User: The target is a ParB/Sulfiredoxin domain-containing protein from Halobacteria: MSRIDASSDSPISESPPLERRLPVRVPEERVLRDWLAREIERNAGVVDSGTVPTNATALLDALLSAKPGAAAFLWREQPIRWYRLVLDRDRFVALRPVDGPDDLLWRDVSTDGTLFGVAERVHTEGIDPLDAAGIDAEAIRTYRDELAAGTRFDPLIVRTRRGATPWFVADGNHRATAAALHALETGRYDPMPAYVAVTANPVLEPIVDRARGLLQRLAGRSIGRCGRRGP

The starting binder is a nanobody: QVQLQESGGGLVQAGGSLRLSCAGSGRFNGVYLSAWFRQAPGKEREFVSSIESGDGDAVYRDSVKGRFTIARDNAANAVYLQMNSLKPEDTAVYYCAADDSPNNRNYWGQGTQVTVSS

Here is the predicted structure of the unmutated complex.
Amino acid sequence: MSRIDASSDSPISESPPLERRLPVRVPEERVLRDWLAREIERNAGVVDSGTVPTNATALLDALLSAKPGAAAFLWREQPIRWYRLVLDRDRFVALRPVDGPDDLLWRDVSTDGTLFGVAERVHTEGIDPLDAAGIDAEAIRTYRDELAAGTRFDPLIVRTRRGATPWFVADGNHRATAAALHALETGRYDPMPAYVAVTANPVLEPIVDRARGLLQRLAGRSIGRCGRRGP
Amino acid sequence: QVQLQESGGGLVQAGGSLRLSCAGSGRFNGVYLSAWFRQAPGKEREFVSSIESGDGDAVYRDSVKGRFTIARDNAANAVYLQMNSLKPEDTAVYYCAADDSPNNRNYWGQGTQVTVSS
């Protein structure tokens, strides 16, 4: 199965988004607090049901306890710029699962390495390939049924290096797959909200740093605020 | 489907060293990430270190960086935490964890006590 080309005539239309399409910069603490609150609501038996912490270190500890694989990048990747945005159809269909070991199950079941490709497999072959691979297919079915009943999902947690494609889902793979399946079944994509973590890109950083230095020399006085610490 | 068992805890004087081990069984080689957490009496559990199963990328809490080293031995189905230059503040029960998020599961050991005397 070939990849969905952004320039092709897709049978899937895109609904108007419920919130503004342009990205909005958001503080990291706001994202972490919202993310943890949703984890507490979603996972009654897995996450300590205590108080959502107000300090950043405690928030991070709680997130790592709930989602160690999904949240580990928060200690590793600094600085991180966070944006709230709505994923248009072309970006959504290109989303990939988190990177991981060579035998990562999401890649093995996907038609083209994307989460949309996982949904295509389910749409044509049912859930048996996911069950055989050890992916929680029941969670995907449950989320798909919720979408069909009109429920809107909380934002996905998405990662990218500045300027890079594709984007990777750090948290919400099952929800994204369910949304893709729902879109395939109905012919309509309802734009998904996301928090996007943008980190330094080692390939681009020398070029960006040189361009910034040039702009600063040409400007002669004021410089744009950028809290960059490097990759 | 994954069972974790910690060992290597004990009593040590400040400045000393301990090596914790976490033996994994079942589908341990299939987990994406292994981690160590700790919990002191009356405090919330806190992250200490993690290591990815594939490329071995390691992450450390700032307060242990330079003193602790995490390592994974896939042949032994084990994860280790080497703890050097121990401080009384390191006193806690240490837990091993494994992340198998495609199955919506995280696995935890029962913990091993580390006590650092002044």

Where does it sit?

Model: With each chain numbered sequentially, its framework covers target Asp61, Leu64, Ser65, Pro68 and Trp75. CDR1 lies over target Pro68 and Gly69, CDR2 meets Arg76, and CDR3 reaches Trp106, Asp136 and His174. All structures and binding effects here are computed, not measured, and may be mistaken.

User: What do the binder swaps Leu33Gln, Ser53Ala and Pro102Glu do together?

Model: This trial scores far below the parent, meaning the best design so far. Position 33 loses target Pro68, position 53 loses Pro101, and position 102 gives up backbone hydrogen bonds to target Asp136 and His174. Any of these could contribute.

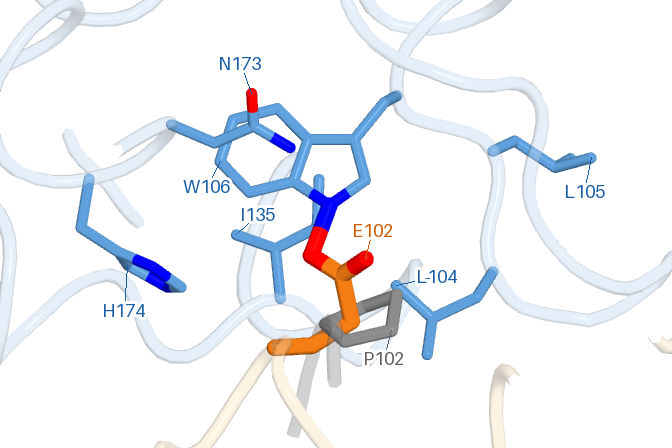
Pro102Glu near target Leu104, Trp106 and His174, with the old side chain gray, the new one orange and target residues blue. These views use one predicted model apiece and draw its polar contacts as dashes; the discussion ignores those that don't recur across predictions.

User: And Pro102Glu alone?

Model: It is predicted to bind far worse. Glutamate gains hydrogen bonds to target Trp106, but loses the backbone bonds and the contact with Ile135. A long, charged side chain probably fits poorly in this largely hydrophobic spot.

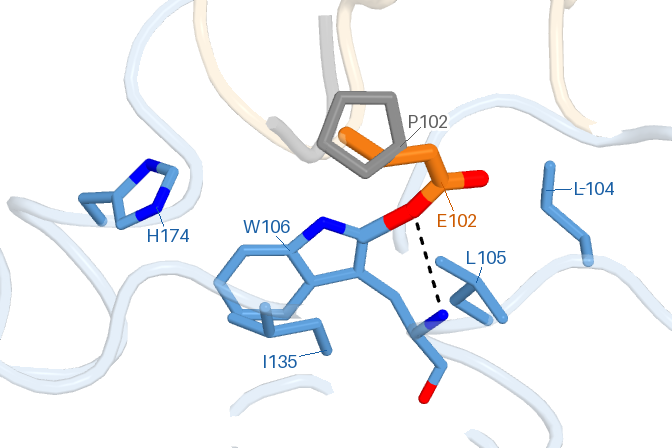
Pro102Glu among target Leu105, Trp106, Ile135 and His174.

User: What about Glu52Arg with Asn104Asp?

Model: The pair is predicted to be neutral, so the parent stays. Position 52 trades a salt bridge with target Arg76 for a like-charge pairing. Position 104 exchanges its hydrogen bond to target Asp136 for a salt bridge with Lys67, though close to negative Asp171. Gains and losses may cancel.

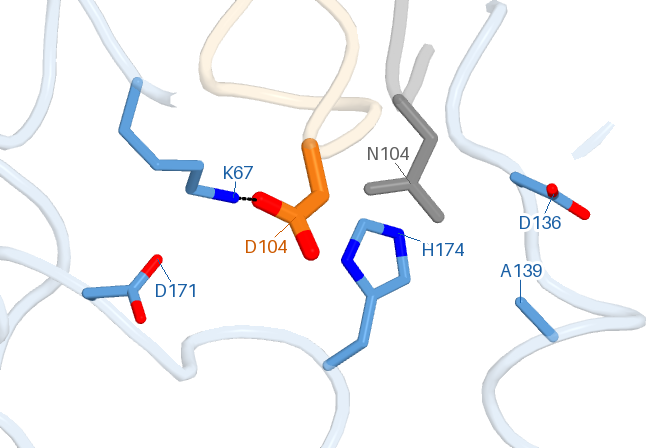
Asn104Asp near target Lys67, Asp136 and Asp171.

User: How do Tyr32Arg and Asn103Leu fare?

Model: They underperform in silico. Binder Tyr32 rests against target Gly69, Asp99 and Gly100, whereas arginine only grazes Leu104. Leucine cannot make asparagine's hydrogen bond to the backbone of target Gly134. Either loss may matter.

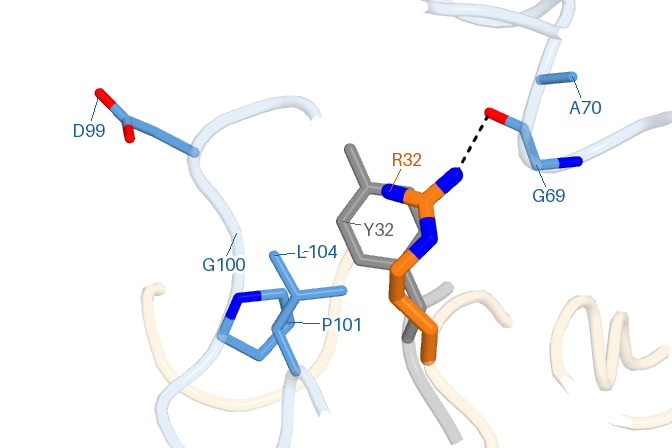
Tyr32Arg beside target Gly69, Asp99, Gly100 and Leu104.

User: Suppose CDR3 takes Pro102Gly, Asn103Leu and Asn104Asp?

Model: That design is predicted to bind better and becomes the parent. The binder shifts, and its Gly102 sheds proline's packing but keeps both backbone bonds. Binder Leu103 lies against target Asp136, while Asp104 forms salt bridges with target Arg42 and Lys67. Glycine's flexibility may help the aspartate reach both, but the trial cannot separate the swaps.

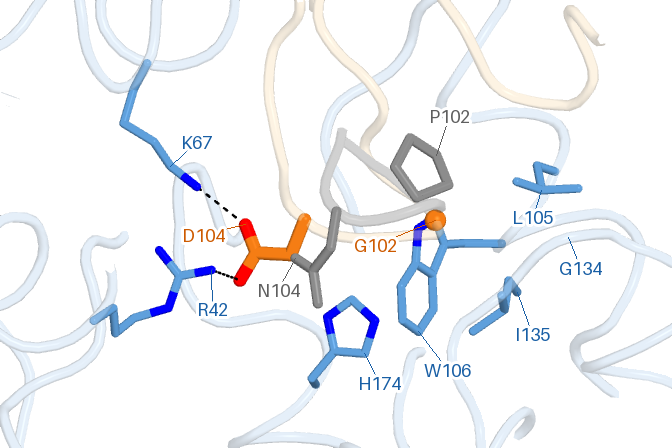
Pro102Gly and Asn104Asp with target Arg42, Lys67, Trp106 and His174.

User: What happens with Asn29Ser and Gly54Ser?

Model: They score far below the new parent. In CDR1, the shorter serine loses a hydrogen bond to the backbone of target Ala133. In CDR2, Ser54 touches target Gly100 but lacks glycine's backbone bond to target Asp99. The salt bridge to target Arg42 also disappears.

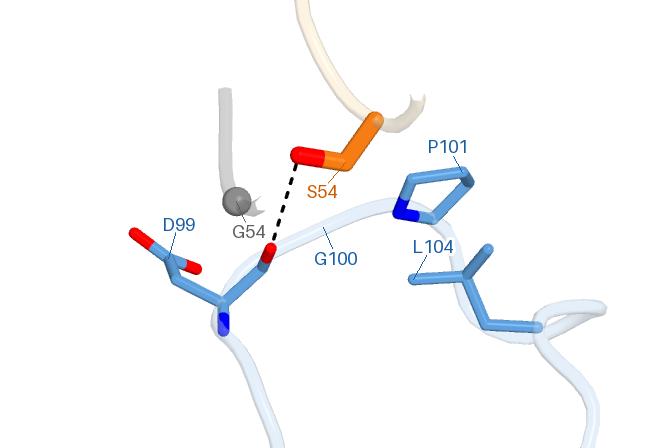
Gly54Ser near target Asp99 and Gly100, with the old binder overlaid on the new pose.

User: And Ser53Leu with Asp57Arg?

Model: The result is about level with the parent, and neither is kept. Position 53 trades a hydrogen bond to target Gly69 for packing against Pro101, and position 57 loses its salt bridge to target Arg76. New contacts from binder Tyr32 to target Gly69, Ala70 and Val98 may compensate.

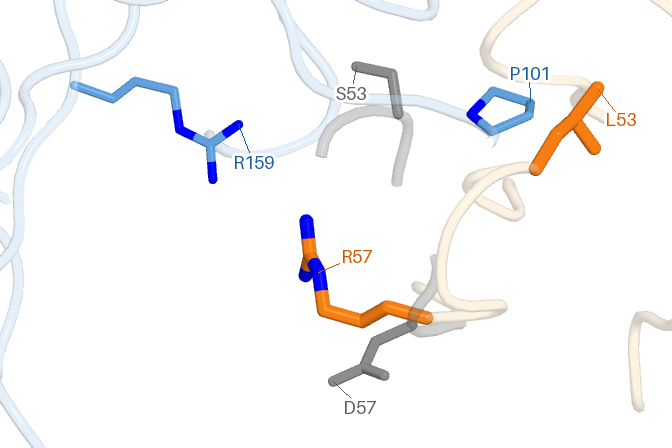
Ser53Leu and Asp57Arg with target Pro101 and Arg159, the old binder overlaid on the new pose.

User: What of Tyr32Asn, Gly102Val and Leu103Tyr?

Model: Together they are predicted to be strongly deleterious. Asparagine loses the ring's contacts with target Pro101 and Asp102. Binder Val102 and Tyr103 add packing around target Ile135, but the backbone bond to Asp136 and the bridge to Arg42 are gone. The added bulk may displace CDR3.

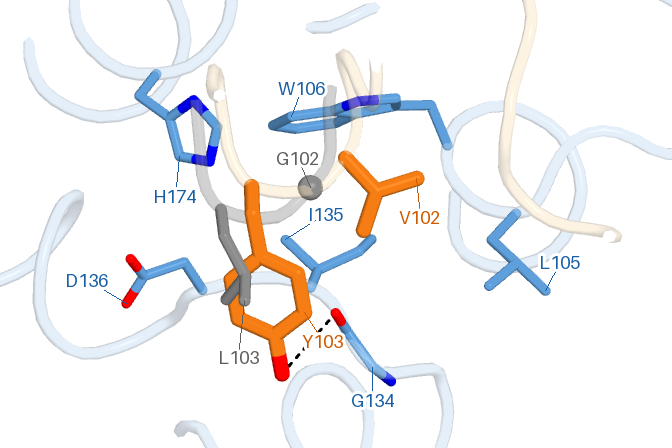
Gly102Val and Leu103Tyr against target Leu105, Gly134, Ile135 and Asp136.

User: What does Asp104Gln do by itself?

Model: It is predicted to bind worse. Glutamine touches target His174 but forfeits the salt bridges to Arg42 and Lys67. This suggests that negative charge is worth having here, despite nearby target Asp171.

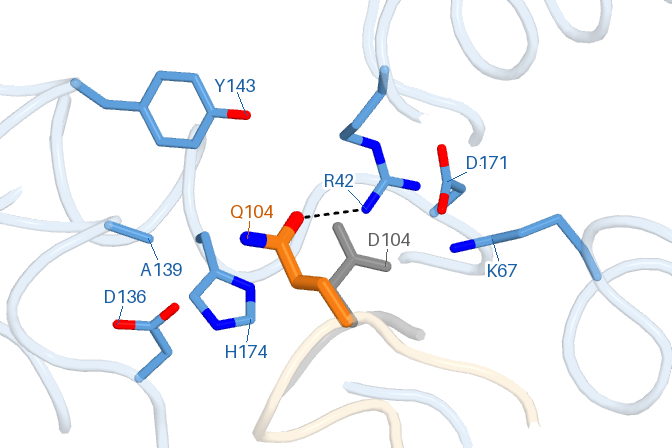
Asp104Gln among target Arg42, Lys67, Asp171 and His174.

User: And Gly54Arg?

Model: It scores below the parent. Arginine gains a salt bridge to target Asp99 and contacts with Gly100 and Pro101. However, the backbone bond to that aspartate goes, the pose moves, and binder Ser101 loses its hydrogen bond to target Trp106. Accommodating the side chain seems to cost more than it returns.

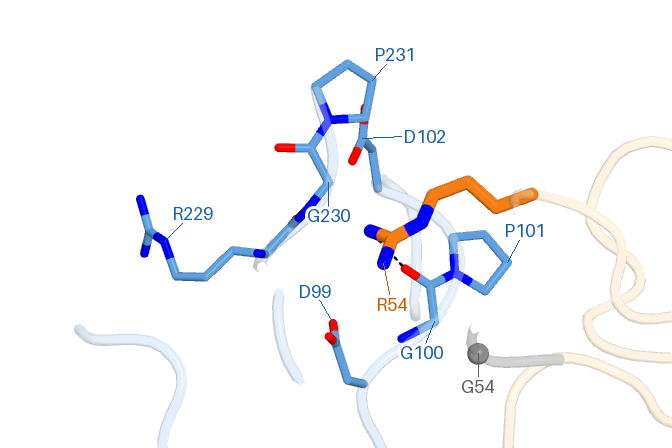
Gly54Arg near target Asp99, Gly100 and Pro101, with the old binder overlaid on the new pose.

User: How about Glu52Asp, Asp99Tyr and Gly102Ser in the binder?

Model: This trial underperforms by a wide margin in silico. The shorter Asp52 keeps the bridge to target Arg76 but loses Arg159, Ala72 and Phe73. Binder Tyr99 lacks aspartate's hydrogen bonds to the backbone of target Gly69 and Ala70. Binder Ser102 retains both backbone bonds, so the other swaps look likelier causes.

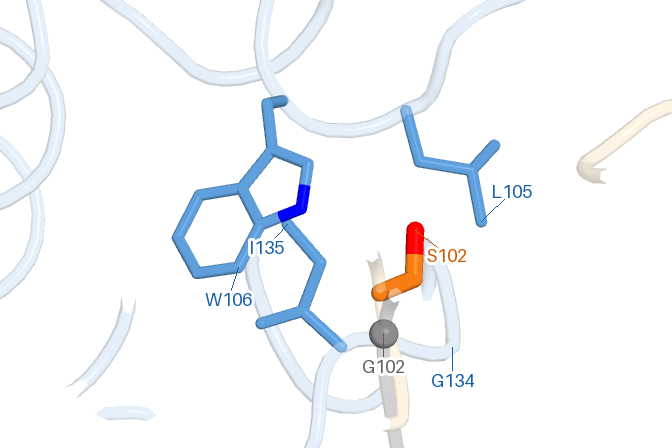
Gly102Ser beside target Leu105, Trp106 and Ile135.

User: What does Asn106Val do in CDR3?

Model: It outperforms the parent in silico and is carried forward. Valine gives up hydrogen bonds to the backbone of target Ser65 and Ala66 but stays against Pro68. The pose shifts, bringing binder Leu33 onto target Pro68 and Gly69. A nonpolar neighbor plausibly suits the proline ring better.

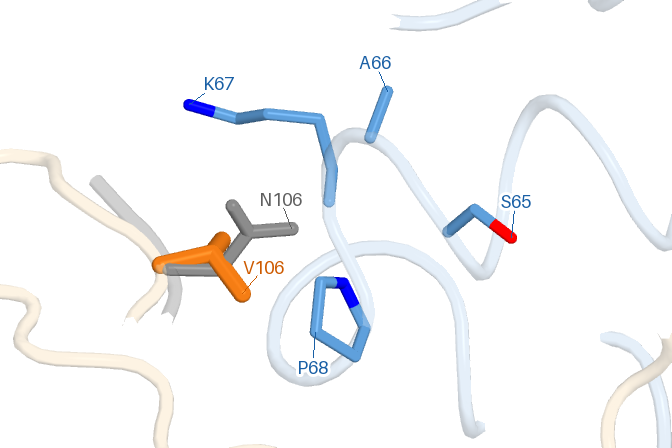
Asn106Val beside target Ser65, Ala66 and Pro68.

User: And Leu33Val with Ala58Thr?

Model: The pair is predicted to be beneficial and joins the parent. Binder Val33 touches target Pro68 and Gly69 just as leucine does, and Thr58 in CDR2 only brushes target Arg76, where alanine has no stable contact. The contacts do not explain the gain.

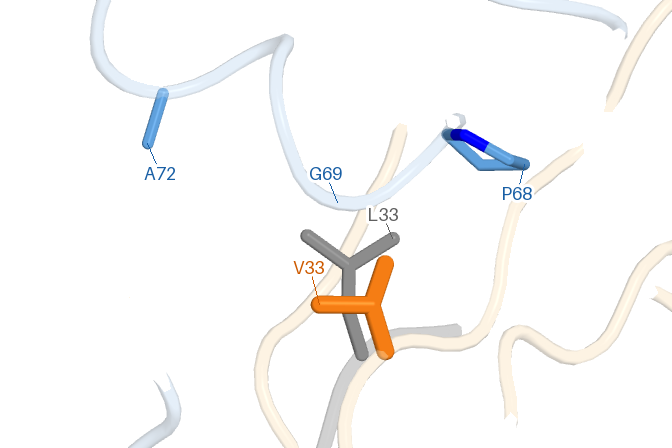
Leu33Val over target Pro68, Gly69 and Ala72.

User: What follows from Val33Gln and Gly54Leu?

Model: Predicted binding is far worse. Leucine leans more firmly on target Pro101, but glutamine loses Pro68, and binder Tyr60 loses its backbone bond to target Trp75. Both trials containing Gln33 lose that proline contact, hinting at a nonpolar preference, though neither isolates the swap.

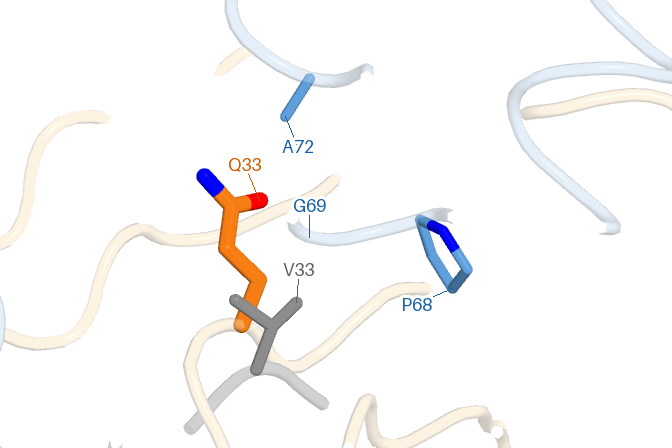
Val33Gln over target Pro68, Gly69 and Ala72.

User: What about Ala35Leu, Val59Ile and Leu103Ile?

Model: They score far below the parent. Binder Leu35 presses on target Pro68, which alanine hardly reaches, Ile59 extends from target Trp75 to Ala72 and Arg76, and Ile103 stays on target Asp136. Binder Asn29 loses its bond to target Ala133. Crowding is possible, but the contacts leave so large a drop unexplained.

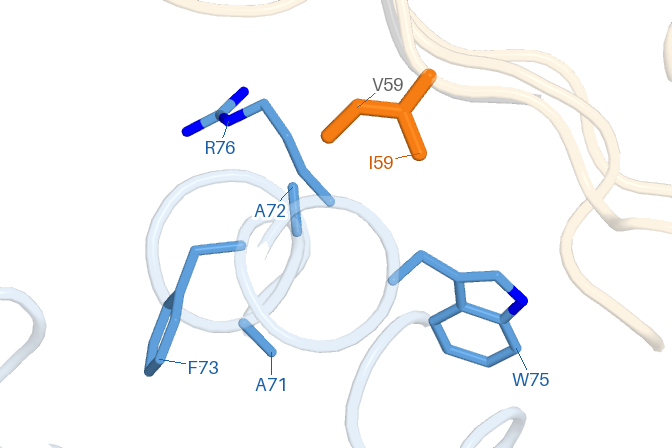
Val59Ile near target Ala72, Trp75 and Arg76.

User: Which design comes out best overall?

Model: The one carrying Leu33Val, Ala58Thr, Pro102Gly, Asn103Leu, Asn104Asp and Asn106Val. It is predicted to bind far better than the start, with a confidently modelled interface.

Its sequence is: QVQLQESGGGLVQAGGSLRLSCAGSGRFNGVYVSAWFRQAPGKEREFVSSIESGDGDTVYRDSVKGRFTIARDNAANAVYLQMNSLKPEDTAVYYCAADDSGLDRVYWGQGTQVTVSS

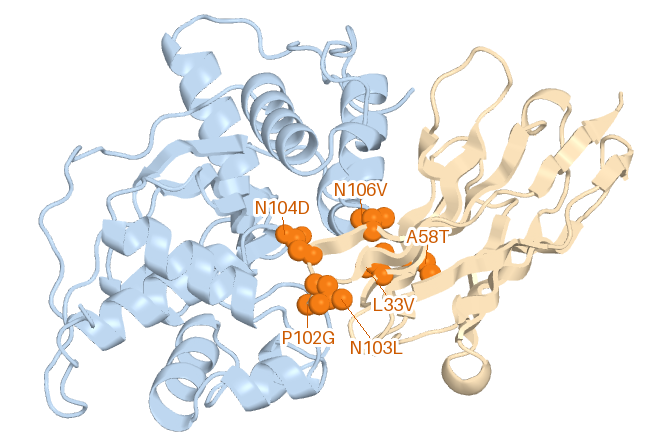
The final complex, with the target pale blue, the binder pale orange and the changed side chains as orange spheres.

User: So what does this target want from a binder?

Model: The predictions favor nonpolar cover for target Leu64, Pro68 and Trp75, supplied by binder Phe37 and Phe47 and compact valines at 33, 59 and 106. In CDR3, they favor Gly102, whose backbone bonds to target Asp136 and His174, alongside Leu103 and a negative Asp104 facing target Arg42 and Lys67. Binder Tyr32, the hydrogen bonds from Asn29, Asp99 and Ser101, and the salt bridges from Asp57 and Arg61 support that core.

Single swaps argue against glutamate at binder position 102, glutamine at 104 and arginine at 54. Combined swaps suggest, less firmly, keeping Tyr32 and Gly54 and avoiding glutamine at 33. Extra side-chain contact is generally not favored when it costs the backbone bonds or salt bridges that hold CDR3 in place.